# Fitting an antibody to the helical face of a P-II protein

A surface that mixes charged and nonpolar side chains sets a binder two tasks at once: covering the greasy patches and finding partners for any charges it takes out of water. The site considered here, on a P-II family nitrogen regulator from a Dehalococcoidia bacterium, is such a surface, with methionines lying among lysines and acidic residues. The binder is an antibody Fv. Every structure and binding outcome here is computed rather than measured.

Target sequence: MIKIEAVIKPEKATEIGMALMDAGVGGYFLSNVTGKGNEKGIEVTTGGTKKFRRATVPKTIITTVVDESQKEMVISILLKNAKTGDGEIGDGKIFISNVEEVIRVRTNERGKEAL

Starting Fv: VH: EVQLVQSGAEVKKPGASVKVSCKASGYTITDYWMYWVRQAPGQGLEWIGEIRPFDGRTNFNEKFKSRATLTVDTSTSTAYLELSSLRSEDTAVYYCARGYVLRYWGQGTLVTVSS VL: DIQMTQSPSSLSASVGDRVTITCKASQNVKSVLAWFQQKPGKAPKGLIYSASRLFSGVPSRFSGSGSGTDFTLTISSLQPEDFATYYCQQLYSDLWTFGQGTKVEIK

Predicted structure:
């Protein structure tokens, strides 16, 4: 099993969530975060000297845990729906990691059945 | 149950326009993208484009972008494809479909372009 | 554009036969591929997505395999209702493309 975490623009979250559910993904989580990256900071003049203050930017993390066979379909949905135009700085990143085990808290089910 | 019911067959002359309707029931039309695909007689399937009914955002196969218009009337739960400057090679069955993997299809609308 | 090429274009088979249809992509599409069945006068019906996952309600005699550029749809024991045209589709790129179809006819 794998965990897929996409850091995306907040305005894309609804669109991506709709596409994931429609493709048969069992569920996902949204987290509101702020991040710094290669986006330009704000130029500020203090005491006659120019300085740059880097601001964090609002982002949304979409998280889902899926079976290996769903991996590439989920990645394609994320890429198609997270892009602005042909791709822009700040469109996001996708982190993929292994999940050793999923356990459903209500039933103690383990593995694929717990998804 | 999800149903997509399309308008009836059309006969058009070259240079005219056609507007095909697709009425959705069994779900909230603004929750999912709507996809349009066509099939010329004896030929395969060709993706035309898609619309997000929530805000009207569209993506098109570049082949159709200059002649195709996709719209949704949320008050009637009806999606529309309009194709202008019709040619004889536009003779086809036109389908609406819902779901990223094209899970639900309308019954199709035959558009015949002849003099 | 990613071209999808199916083989064969048509085939004749008998009830009970094992049928294999191939689909080749001009570029790597990972496993982001679907298969559809279409009967004359009907809309296409989804069979398989993500190269190997059956849609709900699809009989287990249908199976899909492959990744990258080479994909296979298999019908393990052909039934009378399986005589149809079959299409593959890649959903990997922003421009979705379909194979030209494979017609399965009764022998």
């Amino acid at each position: 099993m794998i965990k897929i975490e996409a850091v995306i623009k907040p305005e894309k979250a609804t669109e991506i969530g709709m596409a994931l559910m429609d493709a048969g993904v069992g569920g996902y989580f949204l987290s509101n975060v702020t991040g710094k990256g290669n986006e330009k900071g704000i130029e500020v003049t203090t005491g006659g000297t120019k300085k740059f203050r880097r601001a964090t930017v609002p982002k949304t993390i979409i998280t889902t845990v899926v079976d290996e066979s769903q991996k590439e379909m989920v990645i394609s949905i994320l890429l198609k729906n997270a892009k602005t135009g042909d791709g822009e700085i700040g469109d996001g990143k996708i982190f993929i990691s292994n999940v050793e085990e999923v356990i459903r808290v209500r039933t103690n089910e383990r593995g694929k059945e717990a998804l | 149950e999800v149903q997509l019911v399309q308008s009836g067959a059309e006969v058009k002359k070259p240079g005219a326009s056609v507007k095909v309707s697709c009425k959705a029931s069994g779900y909230t039309i603004t929750d999912y993208w709507m996809y349009w695909v066509r099939q010329a007689p004896g030929q395969g399937l060709e993706w035309i484009g898609e619309i997000r009914p929530f805000d009207g955002r569209t993506n098109f196969n570049e082949k159709f972008k200059s002649r195709a218009t996709l719209t949704v009337d949320t008050s009637t739960s009806t999606a529309y494809l309009e194709l202008s400057s019709l040619r004889s090679e536009d003779t086809a069955v036109y389908y609406c479909a819902r779901g990223y993997v094209l899970r639900y299809w309308g019954q199709g609308t035959l558009v015949t372009v002849s003099s | 554009d990613i071209q999808m090429t199916q083989s064969p274009s048509s085939l004749s088979a008998s009830v009970g036969d094992r049928v294999t249809i191939t689909c080749k992509a001009s570029q790597n599409v990972k496993s982001v591929l679907a298969w559809f069945q279409q009967k004359p006068g009907k809309a296409p019906k989804g069979l398989i997505y993500s190269a190997s996952r059956l849609f709900s309600g699809v009989p287990s005699r249908f199976s899909g395999s492959g990744s990258g550029t080479d994909f296979t749809l298999t019908i393990s024991s052909l039934q009378p209702e399986d005589f149809a045209t079959y299409y593959c589709q890649q959903l990997y790129s922003d421009l979705w493309t379909f194979g030209q179809g494979t017609k399965v006819e009764i022998k």

H: and L: mark the binder's heavy and light chains, and residues without a prefix belong to the target. Numbering runs sequentially along each chain, following no antibody scheme.

In the starting model, H:Y100 and H:V101 of CDR-H3 lie against M73. Around them, H:R98 forms a salt bridge with D22, H:E50 with K80, and H:R52 with E15.

## 1. L:R53→F

After L:R53→F, the binder is predicted to bind more loosely. The CDR-L2 arginine forms a salt bridge with D67, hydrogen-bonds to S69 and rests against Q70. Phenylalanine can supply neither polar interaction, which may explain the loss, although the variant cannot be reliably placed on the target. Arginine stays.

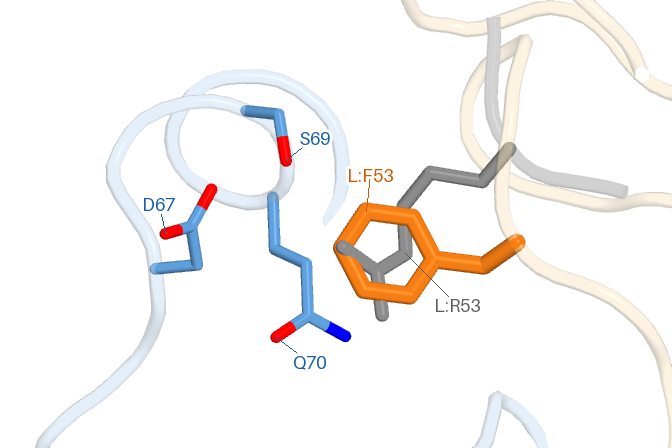
L:R53→F beside D67, S69 and Q70, with the old side chain gray, the new one orange and target residues blue. Here and below, any dashes link polar atoms that lie close in one sampled model; a bond that most other predictions lack is treated as absent in the text.

## 2. H:R57→K

Here H:R57→K is examined, and predicted binding is unaffected. In CDR-H2, arginine pairs with E15 but also sits near the like charge of K12, whereas lysine lies against G85. Giving up an attraction and a repulsion together may balance out. As with any tie, the running best is retained.

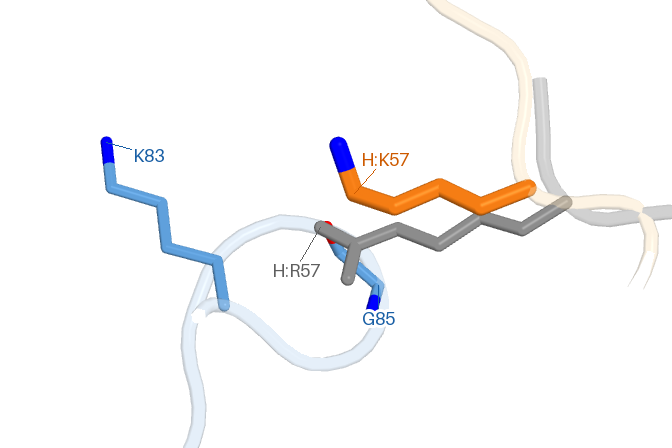
H:R57→K near K83 and G85, with the old binder superimposed on the new pose.

## 3. L:S31→G

On this prediction, L:S31→G would make binding no different. The CDR-L1 serine only grazes E72, and glycine has no lasting contact, so there seems to be little to lose. Serine is kept.

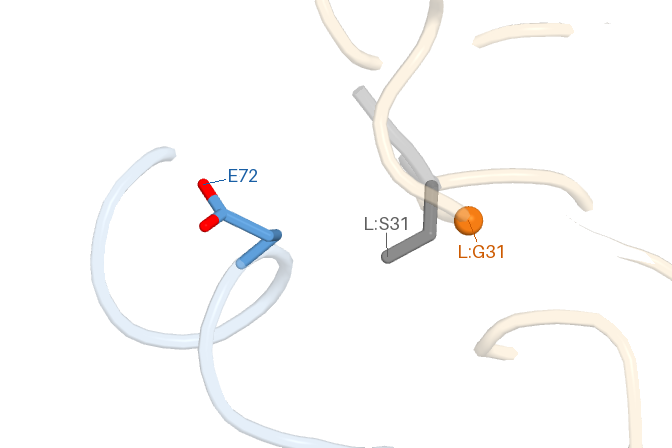
L:S31→G beside E72.

## 4. H:Y32→L

Once H:Y32→L is made, the modelled interaction is strengthened. Tyrosine at this CDR-H1 position rests on D22, while leucine also covers M18 and A19 on the same helix. Its branched, nonpolar side chain plausibly suits that patch.

Elsewhere, H:Y35 meets K80, H:V101 meets A23, H:R103 hydrogen-bonds to the D22 backbone, and H:R57 is no longer close to K12. Part of the benefit may therefore come from the whole interface resettling. This variant becomes the running best.

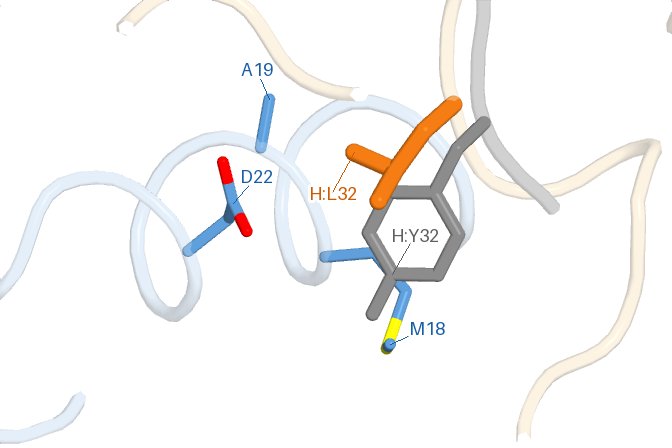
H:Y32→L with M18, A19 and D22, the old binder superimposed on the new pose.

## 5. H:R52→K

With H:R52→K in place, the modelled binder appears to match the running best. Lysine keeps this CDR-H2 position's packing and salt bridge with E15 without crowding K12. H:R57 gains a hydrogen bond to the K80 backbone, but H:R103 loses a salt bridge to D22 and L:Y49 leaves A23. These changes may offset one another, and arginine remains.

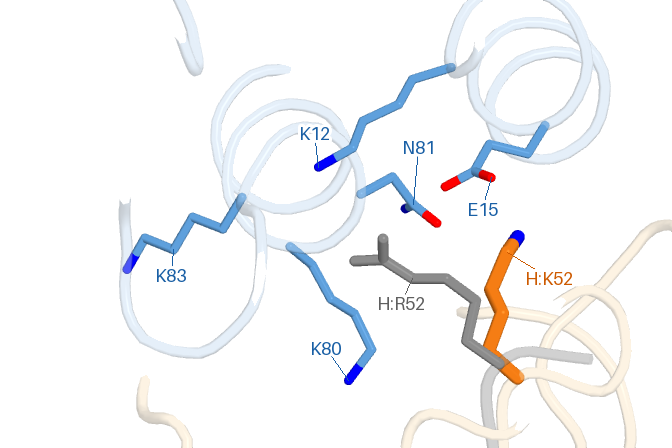
H:R52→K among K12, E15, K80, N81 and K83.

## 6. H:Y104→M

After H:Y104→M, the binder is expected to bind as before. The CDR-H3 tyrosine only brushes D22, and methionine finds no stable partner, suggesting a peripheral position. L:Y49 moves from A23 to M73, while H:Y100 leaves S76 and L:V32 leaves M73. The replacement is dropped.

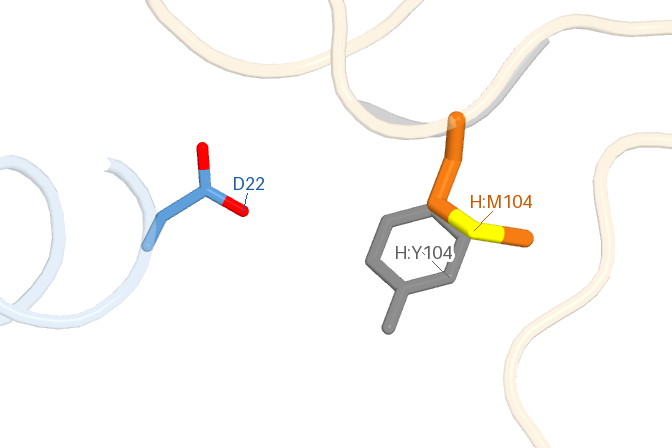
H:Y104→M beside D22.

## 7. H:F54→Y

Here the replacement is H:F54→Y, and computed binding is unaffected. The CDR-H2 phenylalanine skims E15, and tyrosine skims both E11 and E15. The added hydroxyl apparently finds no firm interaction, and phenylalanine stays.

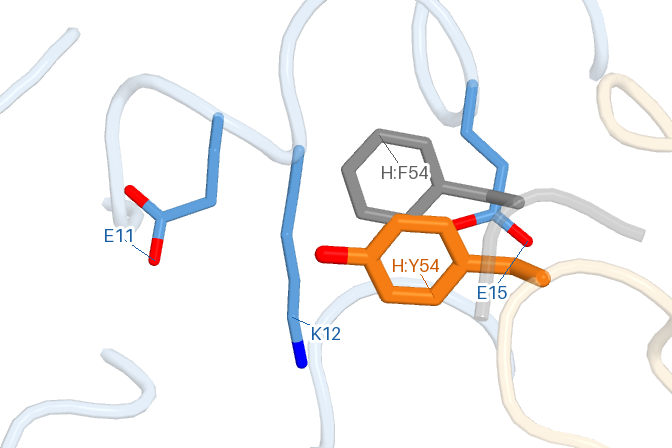
H:F54→Y near E11, K12 and E15.

## 8. H:Y100→H

On this prediction, H:Y100→H would leave binding no different. Tyrosine spans M73, S76, I77 and K80. The smaller, more polar histidine keeps I77 and K80, gives up M73 and hydrogen-bonds to S76.

L:L91 gains contacts with M73 and S76, and L:R53 with S69. These may compensate for the smaller ring and for lost links from H:R57 to G85 and H:R103 to D22. Tyrosine is retained.

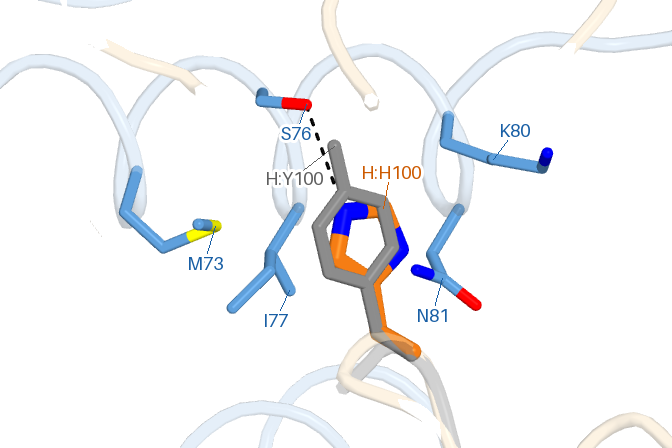
H:Y100→H against M73, S76, I77, K80 and N81.

## 9. H:Y100→R and H:R103→Y

Once H:Y100→R and H:R103→Y are made, the predicted interaction is severely undermined. No trustworthy pose emerges, so only the old contacts offer clues. The first replacement puts a positive charge where a ring lies against M73, I77 and K80. The second removes a charge that pairs with D22. Either or both could be responsible, and neither is kept.

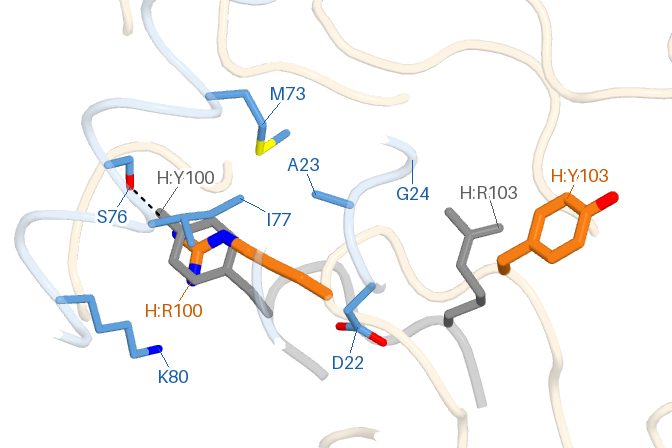
H:Y100→R and H:R103→Y with target residues including D22, M73, I77 and K80.

## 10. L:S50→W

With L:S50→W in place, the modelled binder appears to underperform the running best. Both serine and tryptophan touch M73 from CDR-L2. With tryptophan, however, H:Y100 loses M73, and L:V32 loses both E72 and M73. The bulky indole probably displaces useful neighbours, so serine stays.

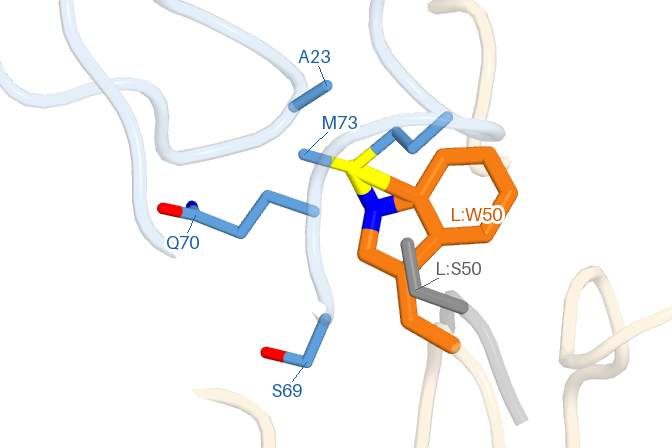
L:S50→W among A23, S69, Q70 and M73.

## 11. L:Y49→F

After L:Y49→F, the binder is predicted to bind as before. Either ring at this framework position lies against A23, suggesting that the hydroxyl is dispensable. The salt bridge from H:R103 to D22 disappears, again without evident cost. The running best is unchanged.

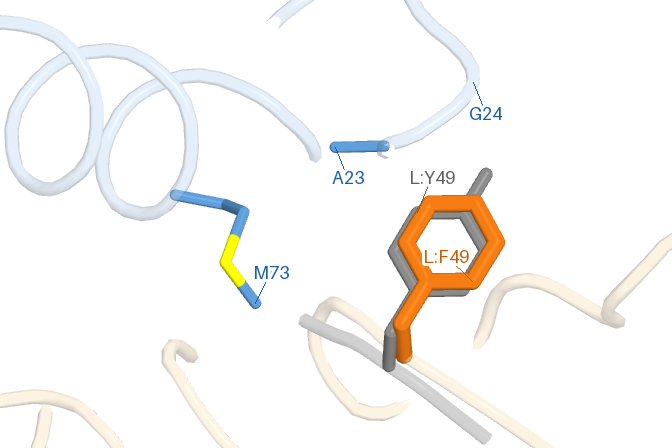
L:Y49→F near A23, G24 and M73.

## 12. H:R57→N

Here H:R57→N is examined, and predicted binding holds level. In the running best, arginine touches G85 and hydrogen-bonds to its backbone. Asparagine makes no persistent contact, while L:Y49 leaves A23 and L:S50 leaves M73. Arginine stays, though its hold on the target loop seems to bring little net benefit.

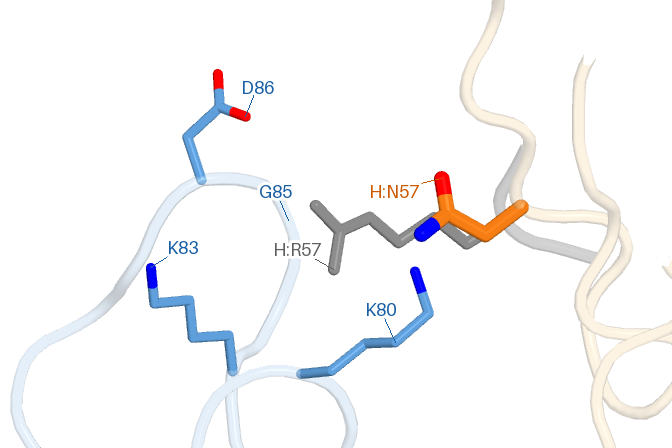
H:R57→N near K80, K83, G85 and D86.

## 13. H:L32→F and H:Y100→F

On this prediction, H:L32→F with H:Y100→F would make binding no different. H:F32 keeps M18 and D22 but loses A19, H:F100 keeps all the tyrosine's packing partners, and H:R52 gains a hydrogen bond to the N81 backbone. The ring of H:Y100 seems to matter more than its hydroxyl, although paired replacements can mask each other's effects. Neither is carried forward.

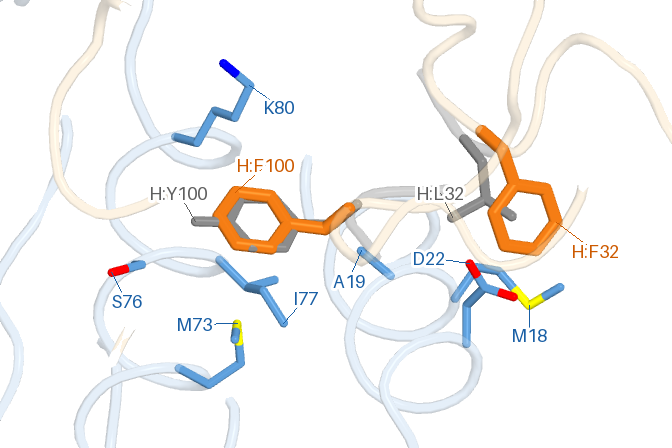
H:L32→F and H:Y100→F with M18, A19, D22, M73, S76, I77 and K80.

## 14. H:G99→S and L:Y92→G

Once H:G99→S and L:Y92→G are made, the computed interaction is undermined. In CDR-H3, serine turns glycine's faint contact with D22 into a hydrogen bond. In CDR-L3, glycine gives up tyrosine's light touch on S76.

Meanwhile H:R103 loses both its hydrogen bond and its salt bridge to D22, and H:Y35 leaves K80. Serine may compete for D22, or the new glycine may loosen its loop, but the effects cannot be separated. Both replacements are dropped.

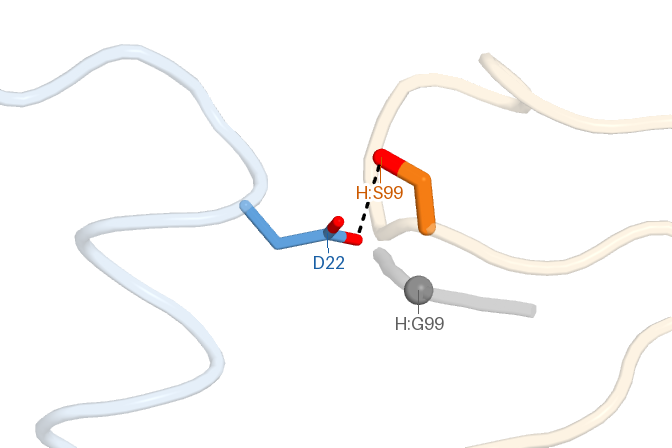
H:G99→S beside D22.

## 15. H:D55→E and H:V101→I

With H:D55→E and H:V101→I in place, the binder is predicted to outbind the running best. Neither acid at H:55, in CDR-H2, makes steady contact, and isoleucine touches A23 and M73 just as valine does. Its extra carbon might fill that nonpolar space better, but the contacts neither explain the gain nor assign it to one replacement. Both enter the running best.

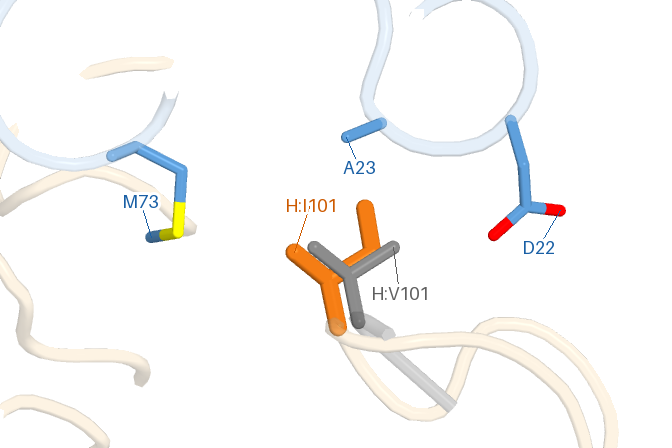
H:V101→I near D22, A23 and M73.

## 16. H:R57→D

After H:R57→D, the binder is predicted to bind more tightly. Aspartate gives up arginine's hydrogen bond to the G85 backbone and scarcely reaches that residue. The gains are nearby: H:E55 forms a salt bridge with K12, and H:R52 hydrogen-bonds to the K83 backbone.

A more negative CDR-H2 may sit more comfortably beside these lysines. That would fit the ties with lysine and asparagine here, although those variants lack H:E55. The replacement is kept.

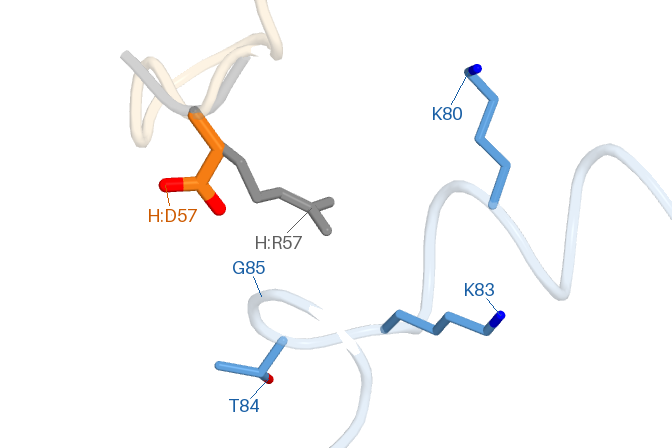
H:R57→D near K80, K83, T84 and G85.

## What this target wants from a binder

The best design overall is variant 16, carrying H:Y32→L, H:D55→E, H:R57→D and H:V101→I. Its predicted binding is far better than that of the starting design, though confidence in its modelled interface is moderate.

Final Fv: VH: EVQLVQSGAEVKKPGASVKVSCKASGYTITDLWMYWVRQAPGQGLEWIGEIRPFEGDTNFNEKFKSRATLTVDTSTSTAYLELSSLRSEDTAVYYCARGYILRYWGQGTLVTVSS VL: DIQMTQSPSSLSASVGDRVTITCKASQNVKSVLAWFQQKPGKAPKGLIYSASRLFSGVPSRFSGSGSGTDFTLTISSLQPEDFATYYCQQLYSDLWTFGQGTKVEIK

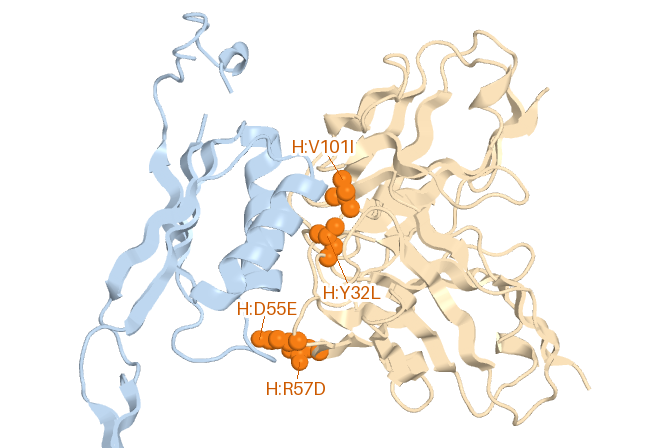
The whole final complex, with the target pale blue, the binder pale orange and side chains that differ from the start as orange spheres.

The predictions favor nonpolar side chains fitted to the target's helices: leucine at H:32 over M18 and A19, a ring at H:100 against I77 and K80, and isoleucine at H:101 beside A23, tested only together with H:E55. Tyrosine, histidine and phenylalanine all appear able to supply that ring.

Around this core they favor complementary charges: positive at L:53 for D67, H:98 for D22 and H:52 for E15, and negative at H:50 for K80 and at H:55 and H:57 toward K12 and the target loop. The roles of H:E50 and H:R98 rest on modelled contacts alone.

They disfavor phenylalanine in place of L:R53, tryptophan's bulk at L:50, the pairing of H:S99 with L:G92, and above all the pairing of H:R100 with H:Y103.